# Nanobody substitutions at an acidic surface of ModE

The nanobody covers a largely acidic surface of ModE, a molybdenum transport protein from Gammaproteobacteria, where strands and loops present glutamates and aspartates among exposed backbone groups. All structures and outcomes here are computational predictions, untested by experiment.

Target: MKTTARNQFTGTIEAIQTGATNDEVIIDIGHGLEIVAGITQGSTRRLDLSVGQEVIALIKAPWIILAEDTDEYEFSTRNQFSTTVSAVKTGAVNSEIFVKTEEGIELVAIVTNESVENLDLKEGQKVKALFKAPHVILGVKKA

Starting nanobody: EVQLVESGGGVVQPGGSLRLSCVASRIIVRFYNMAWYRQTPGNQRDWLATIFSLGHTSYADSVKGRFTVSRDNAKNTVYLQMNSLRPEDTALYYCRDQILNYWGQGTLVTVSS

Modelled complex:
């Protein structure tokens, strides 16, 4: 599907963890990797989400945080990927940072040019890609 | 420092079985996504299986139905049960924490007649 979100993954719902007001939907995106989406219970019911269902997951590039991949901190986000920078495409005020996991899954982040300098982002650098479960948008095909 | 130590590799005939173990220290495997990979000389590492923190599992097509990943939380250990082994399964097998990106040193499996 074509959208303005730079990150789109097709996956299968592996589990749905029901909360008080929100559900966490666990999506298997292949290669032993998963994405967690935080969805309101109303959306889970309206979309009739179930285990085994194919979905698309959309994540806008500016919603991805790139952090130093060190042992100093653990992060609370449900989505965390250990990655290597594969390309840096510099723009006027922002840069596109392409990152890839060991398994070959690619993510694109958009960060400020100041962040590129502060983190010294360059090809070959190891970074952790982080994004929050509520920032993952799920799409399902209409029946 | 987090350490992952694989064991259980060895020489086995085609059609045989082996069980690999990965003992973890300084992390609790139940809270992470733990995975097995293998590598042959001159090639990149191939993902085989993951057991996710919630307990569900995922497998590469090449091993689905033959390999089973599991864990024993009391022993802080992840297992790979390998059945119906083939010569092409000969490789160095690694355990990995996919969240924190820690790797073991590997255990060698050789399948030959």

Numbering runs sequentially along each chain, without an antibody scheme. At the start, the binder's CDR2 lies over target Gly32 to Glu34, and its CDR1 touches target Glu74. CDR3 reaches target Asp71, Glu74, Ser82, Glu103 and Lys128, while the framework meets Glu102 and Glu103. Each variant is made from, and compared with, the working design, meaning the best one so far.

## N33D + R96L

Variant N33D + R96L is predicted to be strongly affinity-lowering, with no reliable bound structure. Binder Asn33 in CDR1 only grazes target Glu34, whereas Arg96 in CDR3 forms a salt bridge with target Glu103. Adding an acid and removing a base could both be costly against this acidic surface.

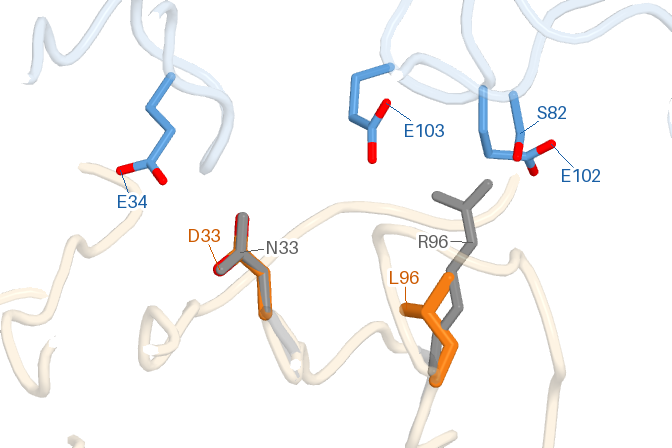
N33D + R96L laid onto the earlier pose near target Glu34, Glu102 and Glu103, with old side chains gray, new ones orange and target residues blue. Dashes in these pictures mark polar contacts in a single prediction; the text goes by what most predictions agree on, which may be fewer bonds.

## Y32F + L54V

Y32F + L54V binds more weakly than the working design in the prediction. Without its hydroxyl, binder residue 32 loses the hydrogen bond to target Glu74. In CDR2, Leu54 rests against target Gln17 and Ile26, and the shorter valine meets Ala15 and Ile26. Other contacts shift too, including lost hydrogen bonds to target Glu34 and Lys128, so the cause is uncertain.

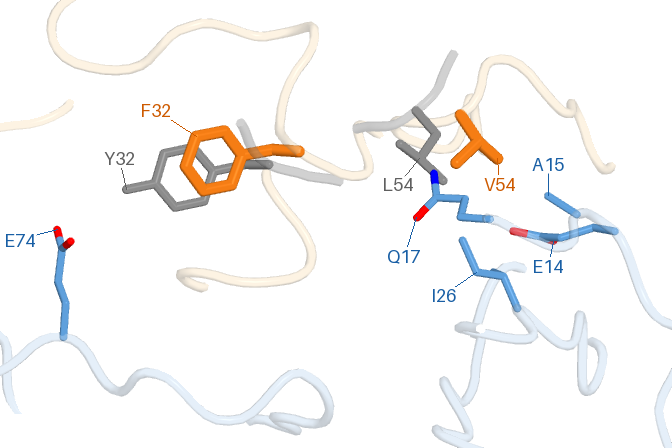
Y32F + L54V with target Ala15, Gln17, Ile26 and Glu74.

## T50I + N101D

The T50I + N101D variant's predicted affinity increases. In CDR2, Ile50 gives up threonine's hydrogen bond to the target Gly32 backbone but still lies against that residue. In CDR3, Asp101 keeps asparagine's contact with target Ser82 and adds a salt bridge to Lys126, despite the like charge of nearby target Asp69. The bridge is a plausible source of the gain, though neither substitution is made alone. Both enter the working design.

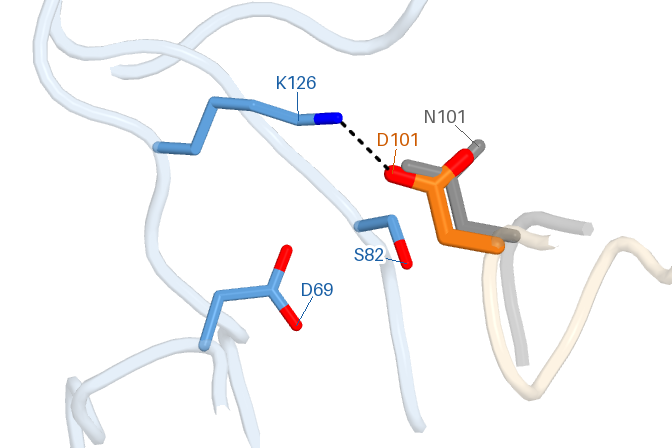
N101D with target Asp69, Ser82 and Lys126.

## F52T + R96A

For F52T + R96A, the computed verdict is a severely impaired binder with no dependable placement. Threonine replaces the CDR2 ring that lies against target Glu34, and alanine cannot reproduce the salt bridge from binder Arg96 to target Glu103. Either loss could matter.

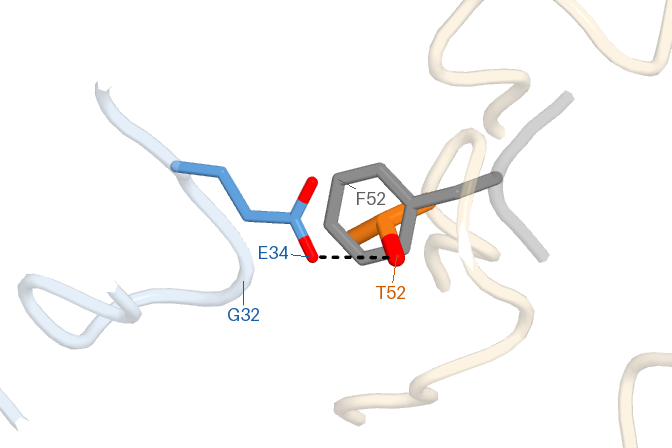
F52T with target Gly32 and Glu34.

## R96K + Y102F

Under R96K + Y102F, the modelled interface becomes much weaker, and the binding mode is unresolved. Both CDR3 substitutions look conservative. However, lysine lacks the reach and broad hydrogen-bonding group that arginine offers target Glu103, and phenylalanine lacks the hydroxyl that binder Tyr102 directs at target Asp71. Keeping the charge and the ring is apparently not enough.

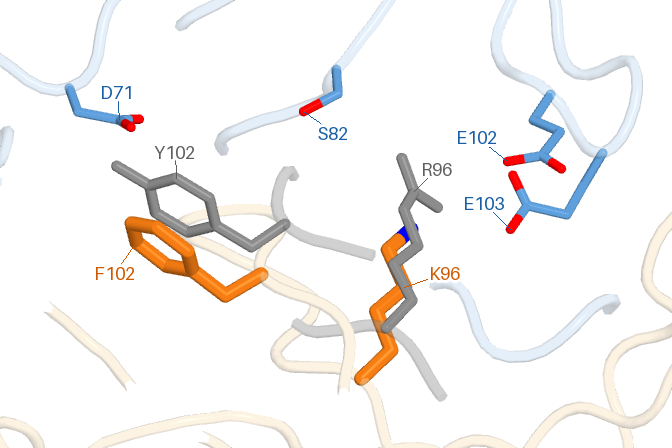
R96K + Y102F with target Asp71, Glu102 and Glu103.

## L54D + L100Q

With L54D + L100Q, predicted binding worsens sharply, leaving no trustworthy complex. Binder Leu54 now only brushes target Gln17 and Ile26, but an aspartate there could be repelled by target Glu34. In CDR3, glutamine makes polar a position where leucine presses against target Glu74. The two effects cannot be separated.

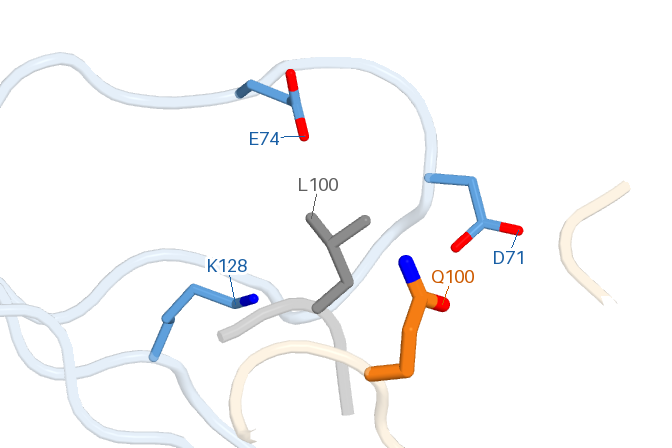
L100Q laid onto the earlier pose beside target Asp71, Glu74 and Lys128.

## H56R

Variant H56R is predicted to be affinity-lowering. Binder His56 in CDR2 lies against target Glu14 and Glu34 and hydrogen-bonds to the latter. Arginine stays against Glu14 and forms a salt bridge with Glu34, while framework Trp47 loses contact with target Glu103. The compact ring may simply fit better, so a new salt bridge does not guarantee a gain.

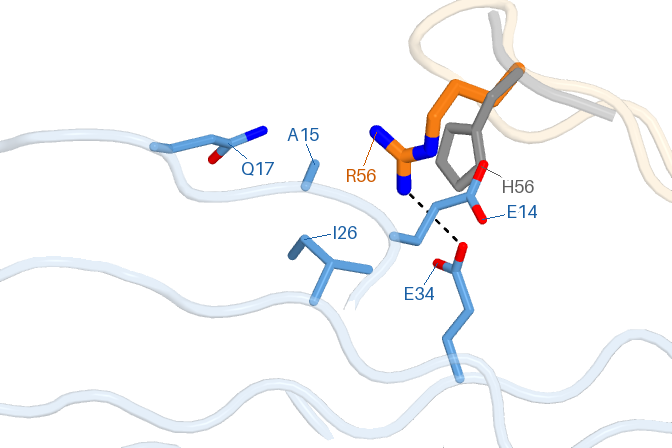
H56R with target Glu14, Ile26 and Glu34.

## H56R + Q98L

H56R + Q98L is computed to bind far more weakly than the working design, with no settled orientation. Besides replacing the histidine at target Glu14 and Glu34, it removes the CDR3 amide that hydrogen-bonds to the target Gly32 backbone. H56R alone costs less, which suggests that binder Gln98 matters, at least in this background.

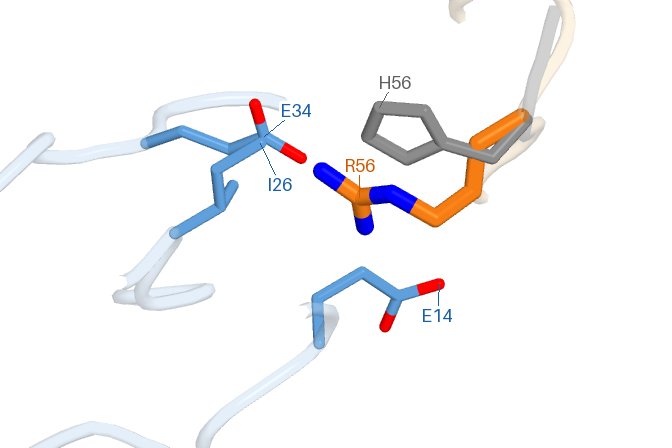
H56R laid onto the earlier pose near target Glu14, Ile26 and Glu34.

## F52G + R96H

The F52G + R96H variant's predicted affinity decreases steeply, and its position on the target is uncertain. Glycine leaves no side chain at binder position 52 to cover target Glu34. Histidine at 96 is shorter than arginine and mostly neutral, probably a poor partner for target Glu103.

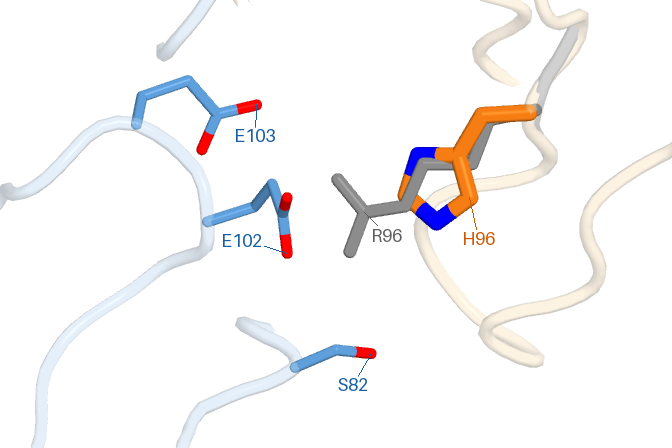
R96H laid onto the earlier pose near target Ser82, Glu102 and Glu103.

## F52I + R96K

For F52I + R96K, the prediction is a badly impaired binder without a credible bound structure. Isoleucine keeps hydrophobic character where phenylalanine meets target Glu34, and lysine keeps the charge that pairs with target Glu103. Both change shape, however, and either could account for the drop.

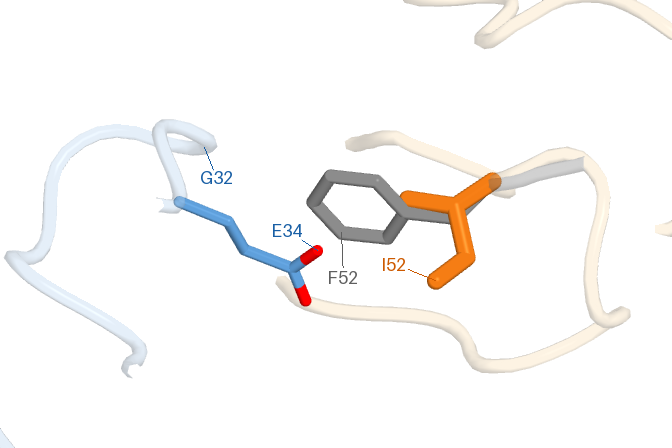
F52I laid onto the earlier pose beside target Gly32 and Glu34.

## F52N

Under F52N, the interface is expected to become far weaker, and no reliable complex emerges. This variant isolates binder Phe52 with Arg96 intact. A broad, flat ring against target Glu34 appears important, consistent with the threonine, glycine and isoleucine variants. It also means that those variants cannot establish the cost of replacing Arg96.

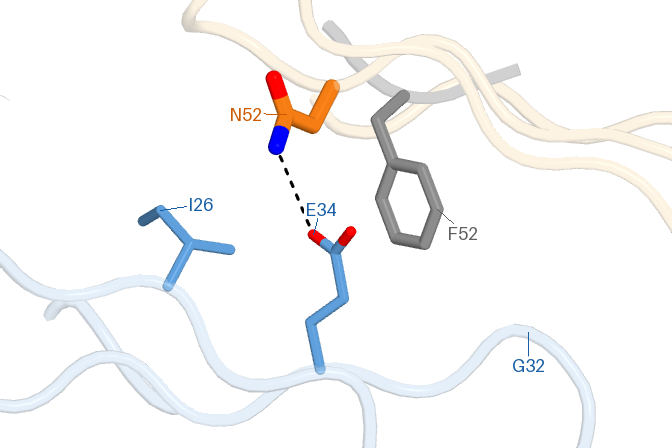
F52N with target Ile26, Gly32 and Glu34.

## I28R + L100M

With I28R + L100M, predicted binding improves. Neither isoleucine nor arginine at CDR1 position 28 makes a lasting target contact, and binder Met100 rests against target Glu74 as leucine does. The contacts do not explain the gain, although long-range attraction to the acidic surface or a better fit of the flexible methionine could contribute. Both substitutions are carried forward.

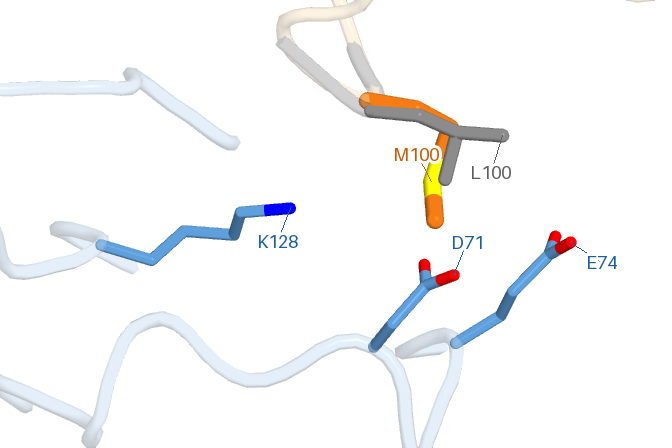
L100M with target Asp71, Glu74 and Lys128.

## I50M

Variant I50M is predicted to be strongly affinity-lowering and cannot be placed with confidence. Binder Ile50 sits against target Gly32, where the absence of a side chain lets the backbone come close. Threonine and isoleucine, both compact and branched near their own backbone, are accommodated here. The longer, unbranched methionine may crowd the site.

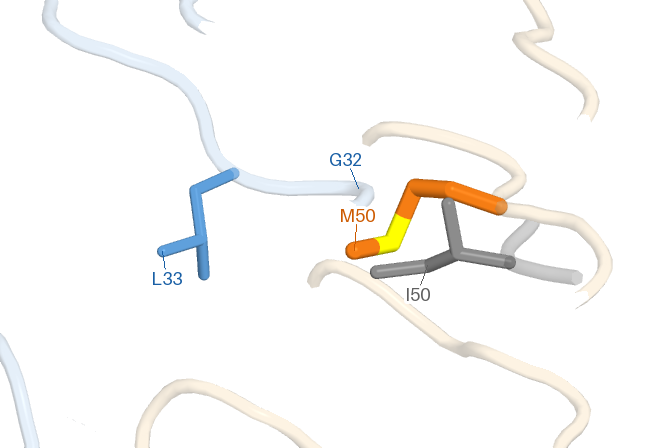
I50M with target Gly32 and Leu33.

## S58G + Y102D

S58G + Y102D is far weaker than the working design in predicted binding. Glycine in CDR2 gives up only a marginal contact with target Asp28. Asp102 replaces tyrosine's ring contact and hydrogen bond to target Asp71 with a nearby like charge, making it the likelier cause. Binder His56 also stops lying against target Glu34.

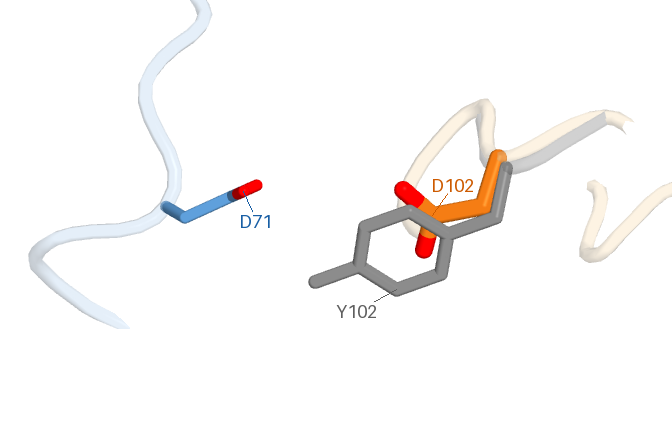
Y102D with target Asp71.

## L54K + Y102Q

The L54K + Y102Q variant's computed affinity decreases greatly, with no well-defined complex. Lysine replaces a binder leucine that scarcely reaches target Gln17 and Ile26, while glutamine removes the ring and hydroxyl that engage target Asp71. Since the other variants lacking Tyr102 also fare badly, this result says little about lysine itself.

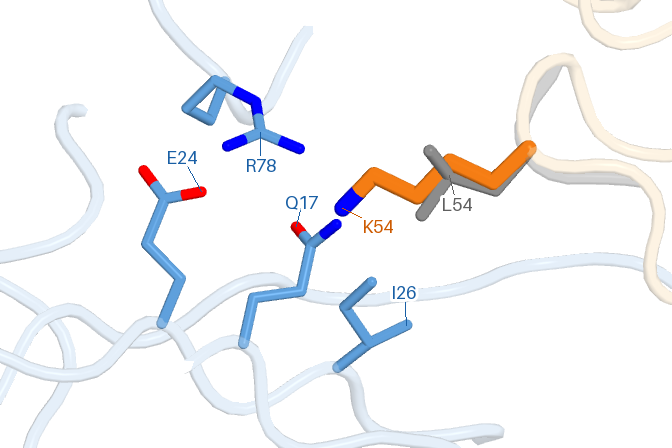
L54K laid onto the earlier pose near target Gln17, Glu24, Ile26 and Arg78.

## D101G

For D101G, the modelled verdict is a heavily impaired binder. Glycine loses the salt bridge to target Lys126 and most of the contact with Ser82. Binder Ile99 gains contact with target Gln80 but loses its backbone hydrogen bond to Lys128, and binder His56 no longer rests on target Glu34. Asp101 therefore seems worth its proximity to target Asp69, perhaps steadying CDR3 as well as supplying charge.

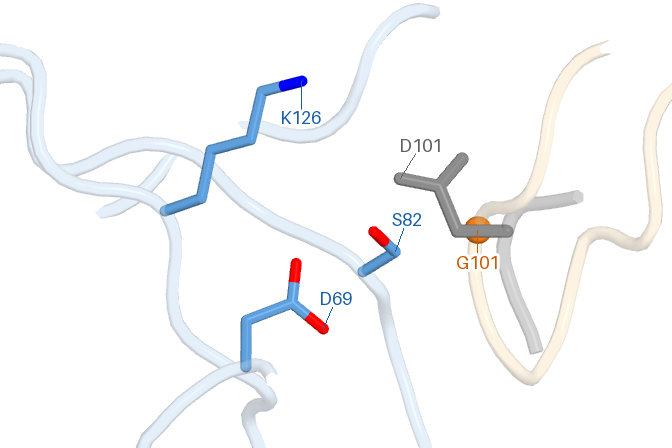
D101G with target Asp69, Ser82 and Lys126.

## L54R

Under L54R, the predicted interface becomes stronger. Where leucine only skims target Gln17 and Ile26, arginine lies along Ile26 and forms a salt bridge with Glu34. Binder His56 leaves Glu34 and hydrogen-bonds to target Glu14, and binder Tyr32 gains packing against target Glu74. Arginine's reach probably lets the two CDR2 residues each serve a separate glutamate. The substitution is kept.

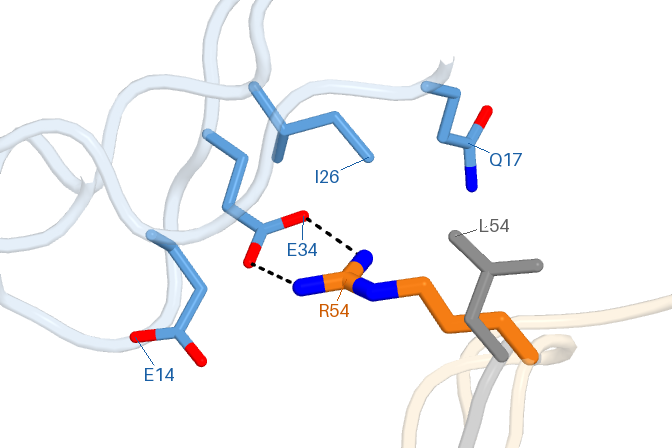
L54R with target Glu14, Gln17, Ile26 and Glu34.

## What this ModE surface favors

The best design overall carries I28R + T50I + L54R + L100M + N101D. It is predicted to bind far better than the starting nanobody, with a confidently modelled interface.

Final nanobody: EVQLVESGGGVVQPGGSLRLSCVASRIRVRFYNMAWYRQTPGNQRDWLAIIFSRGHTSYADSVKGRFTVSRDNAKNTVYLQMNSLRPEDTALYYCRDQIMDYWGQGTLVTVSS

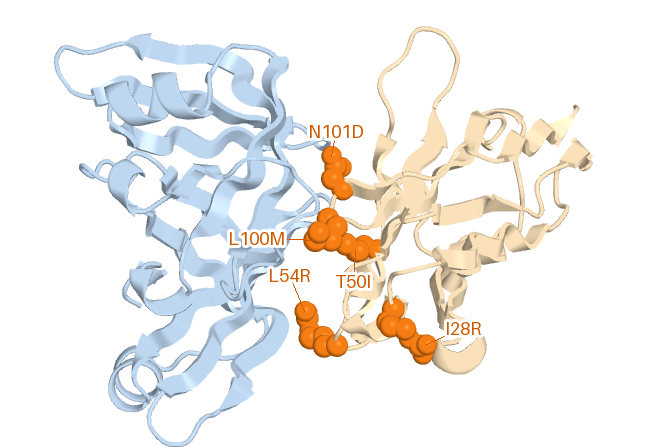
The final complex, with the target pale blue, the binder pale orange and side chains that differ from the start as orange spheres.

In the binder's CDR2, the predictions favor a compact branched residue at 50 against target Gly32, phenylalanine at 52 over Glu34, arginine at 54 reaching Glu34, and histidine at 56 beside Glu14. In CDR3, they favor aspartate at 101 for target Lys126 and a nonpolar side chain at 100 against Glu74.

The predictions also support keeping binder Arg96 for target Glu103, Gln98 for the Gly32 backbone, Tyr102 for Asp71 and Tyr32 for Glu74, although these are only ever changed alongside other residues. The binder's Ile99 backbone bonds to target Ser82 and Lys128, and framework Tyr37, Trp47 and Trp103 complete the interface around Glu102 and Glu103.

The changes to avoid, according to the predictions, are losing the ring at 52, methionine at 50, glycine at 101 and probably an acid facing target Asp71. Charge has to suit its position: arginine helps at 54 but hurts at 56, even though both pair with target Glu34.